The target is sirohydrochlorin chelatase from Tepidiphilus, possibly a single domain of it.

Target sequence: MNTTPAVILFAHGARDPQWAEPVLAVAQQLRQSLPGAFVQPAFLEFLPPGLPEAVEVALARGHRRVVLVPVFIAVGGHLREDLPRLVDSVRAAHPDVSIEVLPALGATESVRRAMADTVLEWVVGGV

Starting antibody Fv, numbered sequentially along each chain: VH: EVQLVESGGDLVKPGGSLKLSCAASGFTFSKYWMSWVRQTPDKRLEWVATINDDGSETYYPDSVKGRFTISRDNAKNTLYLQMSSLKSEDSAMYYCARLWLKEVFPFEYWGQGTLVTVSA VL: DIVMTQSPSSLTVTAGEKVTMSCTSSQSVYHILWLEDFLTWYQQKPGQPPKVLIYWADYRYSGVPDRFTGSGSGTDFTLTISSVQAEDLAVYYCQNDGNSNYTFGGGTKLELK

Here is the predicted structure of the unmutated complex.
């Protein structure tokens, strides 16, 4: 049994795979910082893997604790309903797995600070 | 327990036709993509067809495209391979295989195979 | 189609020896969304169908002994058996699993002296 959590970076997805490049870059940085950890992007729509497939691979690698990180600025609209339902369906399929859903990255102070700092640097620097 | 049992292999003449079946049990058949993979007498492995979970999409390599048709009956938990215009190079052991996670993962479970011999 | 090339075609070894065999693909088997090399190793014992041994180049399938190790990336891959057992007598195949066009290497036959 693997006690290291599986980290799933959950994003919306788009038909163009290039849309995923920022979340793929984050995943690769995390894999370098967390040797031996399972770090996998998963998508709500359009792109593989979906959440069920990402969890299946985590289980096959021996993980029983999953940390789901929503890669959104905010969680609103139908995502407030759709994400919990998707997570509950995966929990029902795998009752021996612990799935912890963290706040959306945009809801964190450190991410909002980084966004604001970037915009400030552009405006002050004459961009 | 996942079980895949192939049947319908036979001796046929070149240009002939044959239909293979694979009976599936021990899992929810309609949730999985299924494939046929063959092993020639020289022990080479060759993928020959894949069908998605509801049967709406099928895939073939060029070597069999137009001659082979994969199909499934989810009510009967059965996979099929209709072969026509058979050639001597189609002689092989034909395996039914289940993919683990849709189209992107390996053939996780294999049947025992059914032998097809194409000979004048 | 991605061509998979295995070497050697056969190996004869003494039980307990370390064995390596190689698999080379004509193109990268890296899957950009999964961030993994989609390379599978199968073991086929005499009279049996193939069985999954290693997937994603280096991850052991359930129930596979620790003596089997997959390694490599991009186009060059290796299967290692750290101490060969009599039960490892088999043909080993590599397979790419990219873009729904599955192709296999020609196999490496492992024999014991």
């Amino acid at each position: 049994m693997n006690t290291t959590p599986a980290v799933i970076l959950f994003a919306h997805g788009a038909r163009d795979p290039q849309w995923a490049e920022p979340v793929l870059a984050v995943a690769q940085q995390l894999r370098q910082s967390l040797p031996g950890a399972f770090v996998q992007p998963a998508f709500l729509e359009f792109l593989p893997p979906g959440l069920p497939e990402a969890v299946e691979v985590a289980l096959a690698r021996g993980h029983r604790r999953v940390v789901l990180v929503p890669v959104f600025i905010a969680v609103g609209g139908h995502l407030r309903e759709d994400l919990p339902r998707l997570v509950d369906s995966v929990r029902a399929a795998h009752p021996d797995v612990s799935i912890e859903v963290l706040p959306a990255l945009g809801a964190t102070e450190s991410v909002r600070r980084a966004m604001a700092d970037t915009v400030l640097e552009w405006v002050v620097g004459g961009v | 327990e996942v079980q895949l049992v192939e049947s319908g292999g036979d001796l046929v003449k070149p240009g002939g036709s044959l239909k293979l079946s694979c009976a599936a049990s021990g899992f929810t058949f309609s949730k999985y993509w299924m494939s046929w993979v063959r092993q020639t007498p020289d022990k080479r492995l060759e993928w020959v067809a894949t069908i998605n979970d509801d049967g709406s999409e099928t895939y073939y390599p060029d070597s069999v495209k137009g001659r082979f048709t994969i199909s499934r009956d989810n009510a009967k938990n059965t996979l099929y391979l209709q072969m026509s215009s058979l050639k001597s190079e189609d002689s092989a052991m034909y395996y039914c295989a289940r993919l683990w996670l849709k189209e992107v993962f390996p053939f996780e479970y294999w049947g025992q195979g059914t032998l097809v011999t194409v000979s004048a | 189609d991605i061509v998979m090339t295995q070497s050697p075609s056969s190996l004869t070894v003494t039980a307990g020896e370390k064995v390596t065999m190689s698999c080379t693909s004509s193109q990268s088997v890296y899957h950009i969304l999964w961030l993994e090399d989609f390379l599978t190793w199968y073991q086929q014992k005499p009279g049996q169908p193939p069985k999954v041994l290693i997937y994603w180049a280096d991850y052991r399938y359930s129930g596979v002994p620790d003596r089997f190790t997959g390694s490599g990336s991009g186009t060059d891959f290796t299967l290692t058996i750290s101490s060969v057992q009599a039960e490892d007598l088999a043909v080993y195949y590599c397979q790419n699993d990219g873009n729904s066009n599955y192709t296999f290497g020609g196999g490496t036959k492992l024999e014991l002296k």

All structures and outcomes here are predicted rather than measured, and experiments might disagree.

The first design combines light Trp34Thr, Glu36Trp and Tyr59Lys. Trp34 lies against target Gln40, Pro49, Glu53, Ala54 and Val57, Glu36 forms salt bridges with target Arg31 and Arg61, and Tyr59 touches the latter. The modelled interaction gets much weaker. No reliable complex emerges, though losing the broad Trp34 ring is a plausible cause.

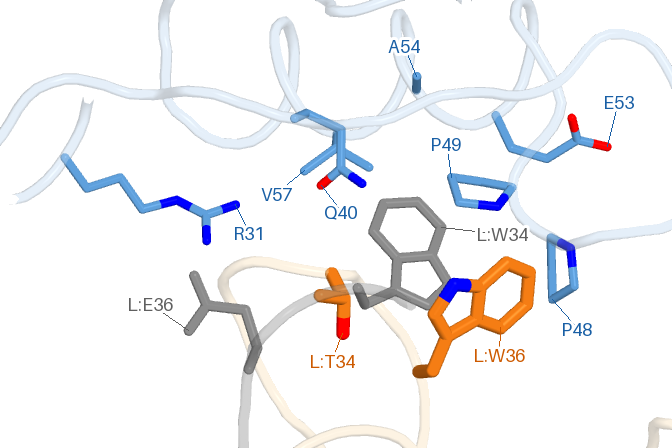
Light Trp34Thr and Glu36Trp near target Arg31, Pro49 and Val57, with old side chains gray, new ones orange and target residues blue. Only one of the repeated predictions is pictured each time, with dashes for its possible hydrogen bonds; the text goes by what most predictions agree on, which may be fewer bonds.

The starting antibody, still the parent, next receives light Ile32Leu, Leu33Ile and Leu35Gln. Ile32 grazes target Leu24, Leu33 meets target Phe43, Leu47 and Pro48, and Leu35 sits among target Leu24, Gln28, Arg31 and Pro41. This design is inferior by the score. Ile33 reaches target Pro17 but leaves Leu47 and Pro48, while Gln35 adds hydrogen bonding but leaves Pro41, suggesting poorer nonpolar fit.

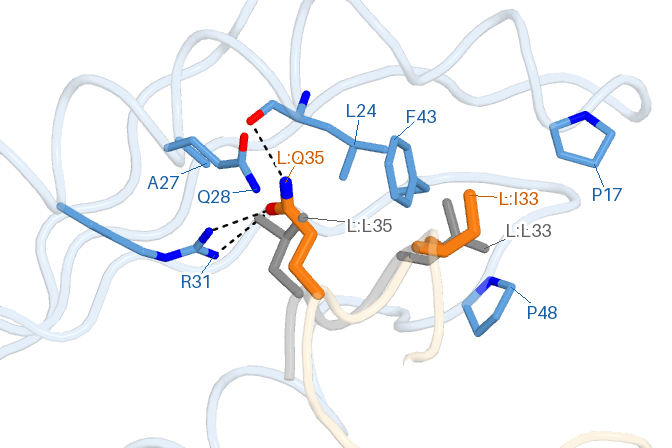
Light Leu35Gln and Leu33Ile with target Leu24, Gln28 and Phe43.

Light Ile32Phe, Tyr55Trp and Tyr61Asp follow. Ile32 only brushes target Leu24, framework Tyr55 skims target Ala60 and Arg61, and Tyr61 makes no lasting contact. Together they are predicted to improve binding and are retained. Phe32 rests on target Pro17 and Leu24, and Trp55 covers target Val57, Ala60 and Arg61, so larger rings probably fill gaps. Asp61 stays clear.

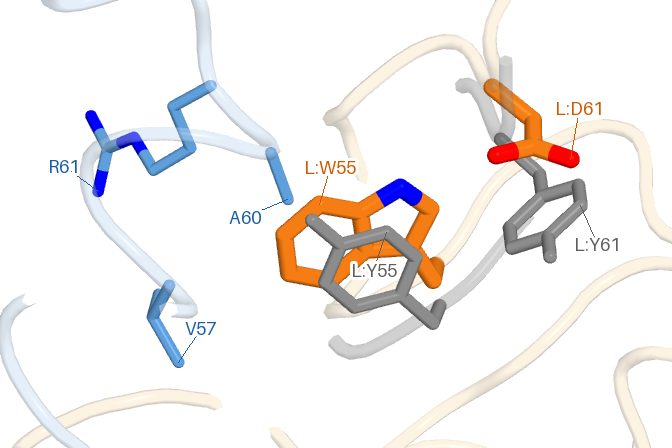
Light Tyr55Trp and Tyr61Asp, with target Val57, Ala60 and Arg61.

In this new parent, heavy Leu101Arg, light Tyr30His and light Phe32Met alter residues touching target Glu53, Gln28 and the Pro17–Leu24 patch, respectively. The modelled interaction weakens. Arg101 pairs with target Glu56, apparently too little compensation as His30 loses the hydrogen bond to Gln28 and Met32 leaves Leu24.

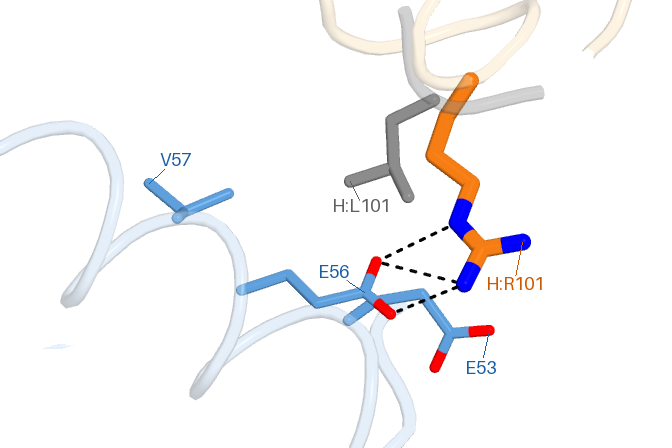
Heavy Leu101Arg beside target Glu53 and Glu56.

Heavy Lys102Ser, heavy Phe105Gly and light Tyr59Arg replace a salt bridge to target Glu53, packing on target Val57 and a hydrogen bond to target Arg61. By the score, the result is far inferior. Those interactions vanish, and Arg59 brings positive charge beside Arg61, where repulsion may contribute.

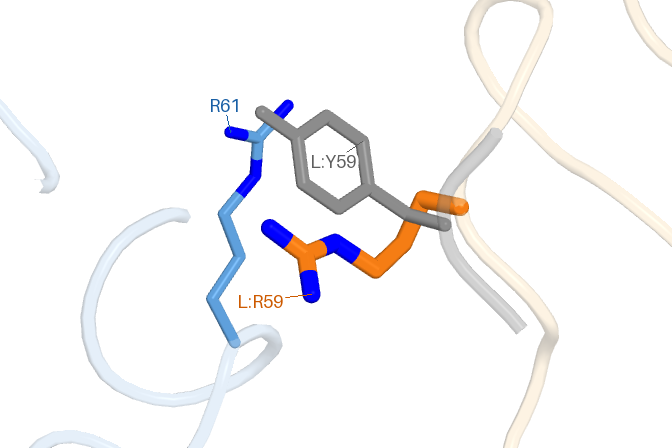
Light Tyr59Arg next to target Arg61.

Another design joins heavy Lys102Ser, heavy Glu103His and light Glu36Trp. Lys102 pairs with target Glu53, Glu103 has no stable partner, and Glu36 pairs with target Arg31 and Arg61. The modelled interaction gets stronger, making this the parent. Neither new heavy residue engages the target, but Trp36 lies against target Arg31, Phe38 and Arg61 and hydrogen-bonds to Gln40. Aromatic packing on arginines may outweigh exposed salt bridges, although the replacements are not separated.

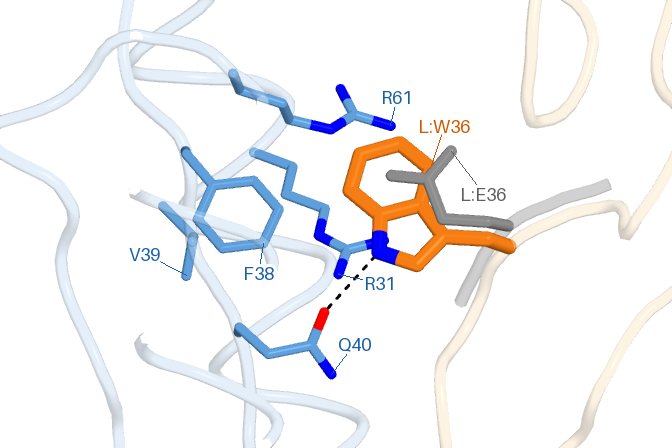
Light Glu36Trp among target Arg31, Phe38, Gln40 and Arg61.

Heavy Pro106Leu changes a CDR-H3 residue with no persistent target contact. It is superior by the score and is carried forward. Leu106 also stays off the target, and heavy Phe105 leaves target Val57, so contacts do not explain the gain.

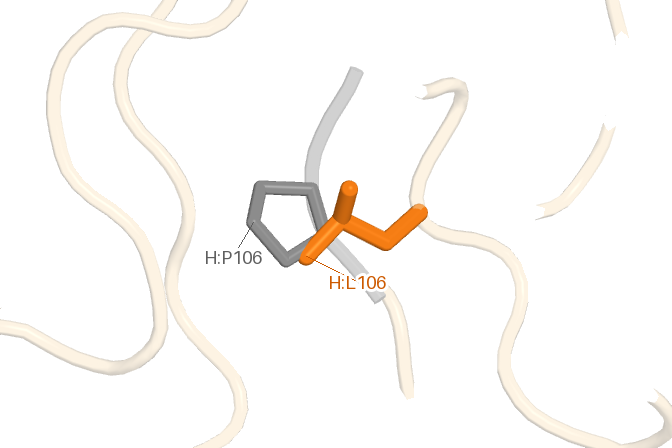
Heavy Pro106Leu, with no target residue near enough to draw.

Light Trp34Met replaces the ring lying on target Gln40, Pro49, Glu53 and Val57. The change is predicted to impair binding. Met34 keeps a backbone hydrogen bond to Gln40 but packs only against Pro49, suggesting that a slender chain cannot span this surface.

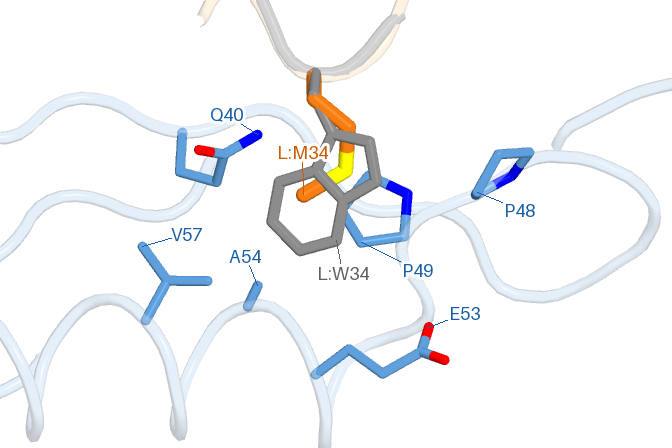
Light Trp34Met with target Gln40, Pro49, Glu53 and Val57.

Light Leu35Tyr, Asp58Glu and Tyr59Arg come next. Leu35 nestles between target Leu24, Gln28, Arg31 and Pro41, while Asp58 grazes target Arg61 and Tyr59 hydrogen-bonds to its backbone. A far weaker modelled interaction results. The complex cannot be placed reliably, but crowding by Tyr35 and repulsion from Arg59 are both possible.

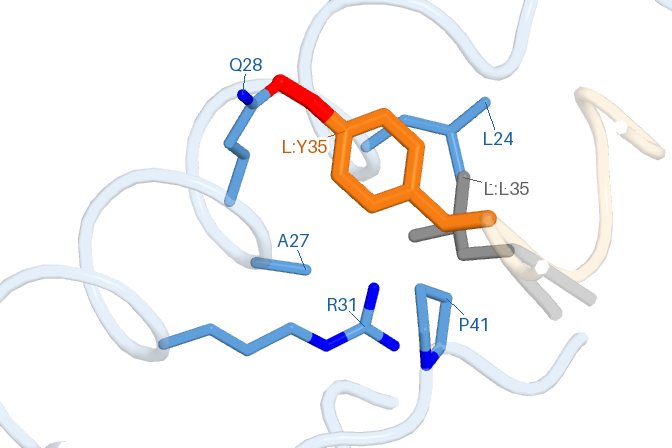
Light Leu35Tyr amid target Leu24, Gln28, Arg31 and Pro41.

Light Phe32Tyr, Leu33Gly and Tyr59Arg change residues resting on target Pro17, the Phe43–Leu47–Pro48 cluster and Arg61, respectively. The combination is predicted to impair binding severely. Again there is no dependable structure, though glycine would remove nonpolar packing and loosen CDR-L1, and Arg59 could repel the target.

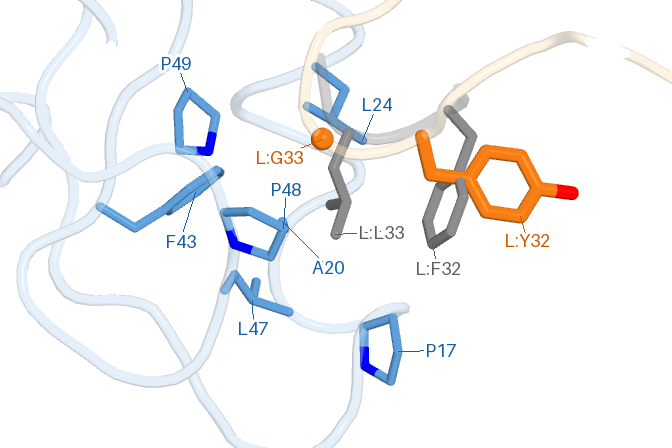
Light Leu33Gly and Phe32Tyr near target Pro17, Phe43 and Leu47.

Heavy Ser102Glu accompanies light Phe32Tyr and Trp56Glu. Ser102 skims target Glu53, Phe32 touches target Pro17, and Trp56 covers target Val57. The design proves greatly inferior by the score. Tyr32 holds its contact, Glu102 approaches the like-charged Glu53, and Glu56 trades Val57 for a salt bridge with target Arg61. Repulsion and lost packing could both matter.

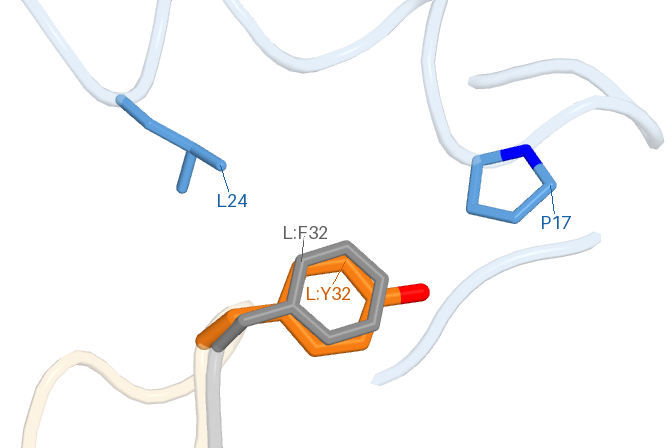
Light Phe32Tyr beside target Pro17 and Leu24.

Light Trp55Val alone alters the framework residue spanning target Val57, Ala60 and Arg61. The modelled interaction becomes much weaker. Val55 no longer reaches the target, and heavy Trp100 also leaves Val57, implying that a large side chain here anchors the antibody to this helix.

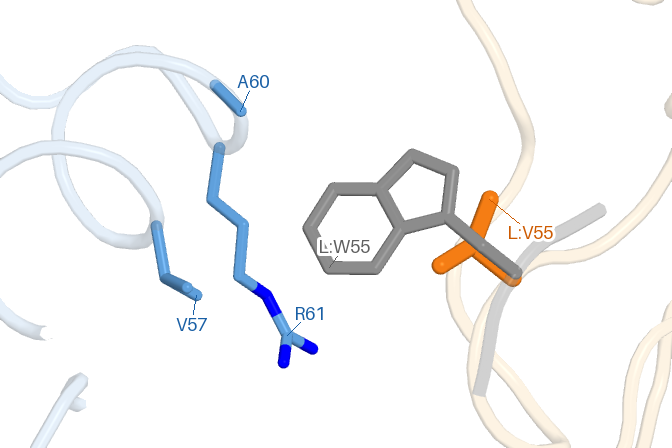
Light Trp55Val with target Val57, Ala60 and Arg61.

Heavy Trp100Phe, heavy Ser102Asp and light Phe32Tyr are then combined. Trp100 lies on target Val57 and Ala60, Ser102 brushes target Glu53, and Phe32 meets target Pro17. Predicted binding is essentially unchanged, and the parent stays. Both new rings preserve the packing, Tyr32 adding target Leu24. Tolerance of Asp102 near Glu53 hints that losing light Trp56 mattered more than charge in the earlier design.

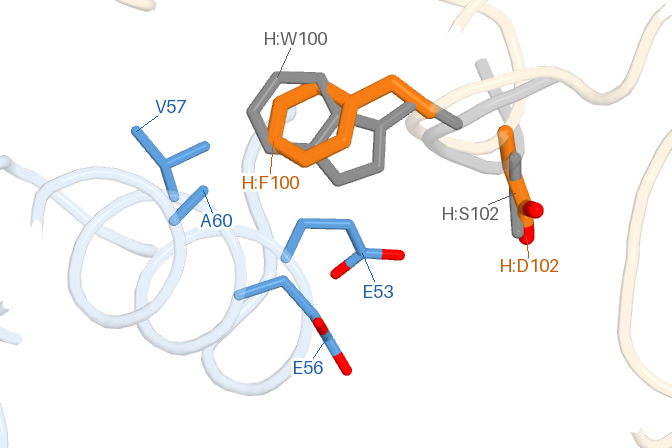
Heavy Trp100Phe and Ser102Asp near target Glu53, Val57 and Ala60.

Light Tyr30Phe, Leu33Gln and Tyr59Met replace tyrosines hydrogen-bonded to target Gln28 and the Arg61 backbone, and the leucine on target Phe43, Leu47 and Pro48. They are predicted to impair binding. Both hydrogen bonds disappear with the hydroxyls, and Gln33 leaves Phe43. Any of these losses could contribute.

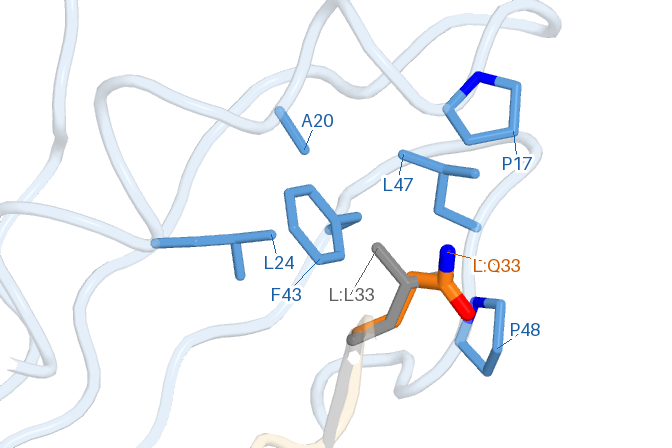
Light Leu33Gln with target Phe43, Leu47 and Pro48.

Heavy Trp100Phe is next joined by light Trp34Tyr and Trp36Glu. Trp100 and Trp34 share target Val57, while Trp36 contacts target Arg31, Phe38, Gln40 and Arg61. The score places this design below the parent. Tyr34 hydrogen-bonds to target Glu53 and Glu36 regains its salt bridges, but neither Phe100 nor Tyr34 reaches Val57, and the Phe38 contact goes. Polar gains again seem unable to repay lost packing.

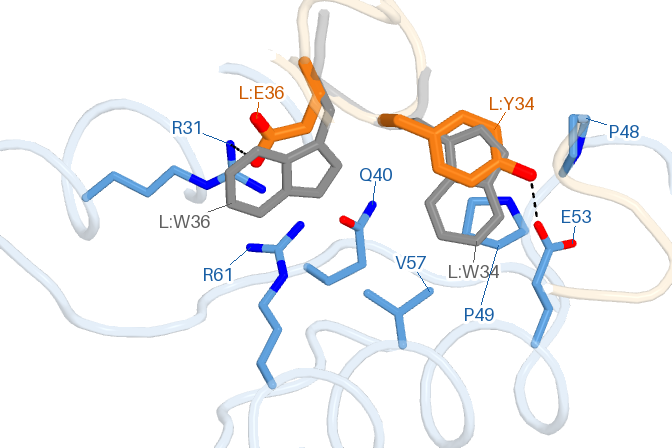
Light Trp34Tyr and Trp36Glu with target Arg31, Glu53, Val57 and Arg61.

Heavy Trp100Phe, light Trp34Glu and light Trp55Met exchange the tryptophans gathered around target Val57. The modelled interaction weakens sharply. No trustworthy complex is obtained, but much aromatic surface is removed, and Glu34 would probably face target Glu53.

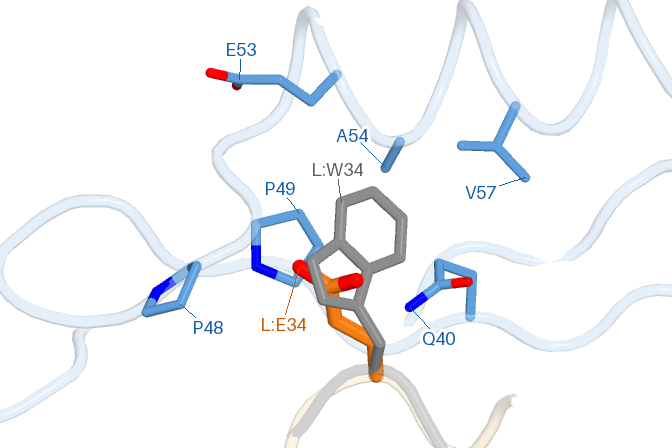
Light Trp34Glu near target Pro49, Glu53 and Val57.

Light Leu33Asn changes the residue lying against target Phe43, Leu47 and Pro48. It is inferior by the score. Asn33 hydrogen-bonds to the Pro48 backbone but gives up the packing, and light Phe32 leaves target Pro17. A polar amide appears ill-suited to this hydrophobic patch.

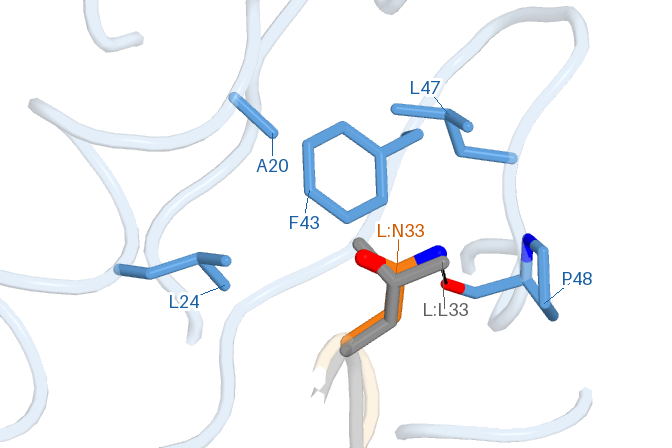
Light Leu33Asn beside target Phe43, Leu47 and Pro48.

The best design overall carries heavy Lys102Ser, Glu103His and Pro106Leu with light Ile32Phe, Glu36Trp, Tyr55Trp and Tyr61Asp. Its interface is confidently modelled, and its predicted binding is far stronger than the starting antibody's.

Final sequence: VH: EVQLVESGGDLVKPGGSLKLSCAASGFTFSKYWMSWVRQTPDKRLEWVATINDDGSETYYPDSVKGRFTISRDNAKNTLYLQMSSLKSEDSAMYYCARLWLSHVFLFEYWGQGTLVTVSA VL: DIVMTQSPSSLTVTAGEKVTMSCTSSQSVYHFLWLWDFLTWYQQKPGQPPKVLIWWADYRDSGVPDRFTGSGSGTDFTLTISSVQAEDLAVYYCQNDGNSNYTFGGGTKLELK

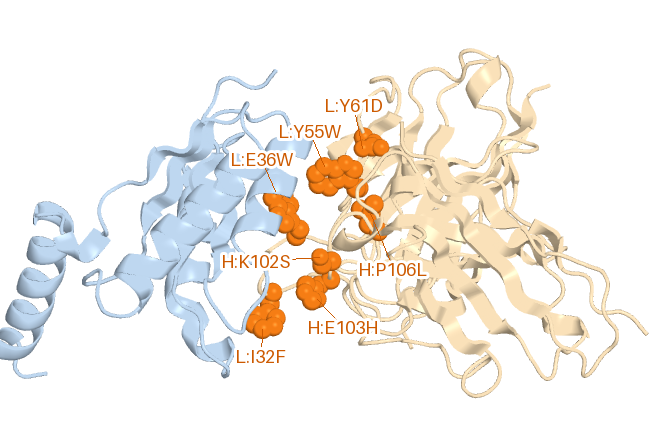
The final complex, with the target pale blue, the binder pale orange and side chains differing from the start as orange spheres.

The predictions favor broad aromatic and nonpolar coverage of this target, mostly from the light chain. Single replacements give the clearest support to light Trp55 over target Val57, Ala60 and Arg61, light Trp34 between target Pro49 and Val57, and light Leu33 on target Phe43, Leu47 and Pro48. Heavy Leu106 also helps, without direct contact.

Combined replacements suggest keeping light Trp36 against target Arg31 and Phe38, light Leu35 by target Leu24 and Pro41, and light Trp56 on target Val57. They also favor aromatic rings at light 32 and heavy 100, and tyrosines at light 30 and 59 to hydrogen-bond with target Gln28 and Arg61. The predictions argue against shrinking the light-chain tryptophans, making light 33 polar, placing positive charge at light 59, or surrendering packing for a salt bridge.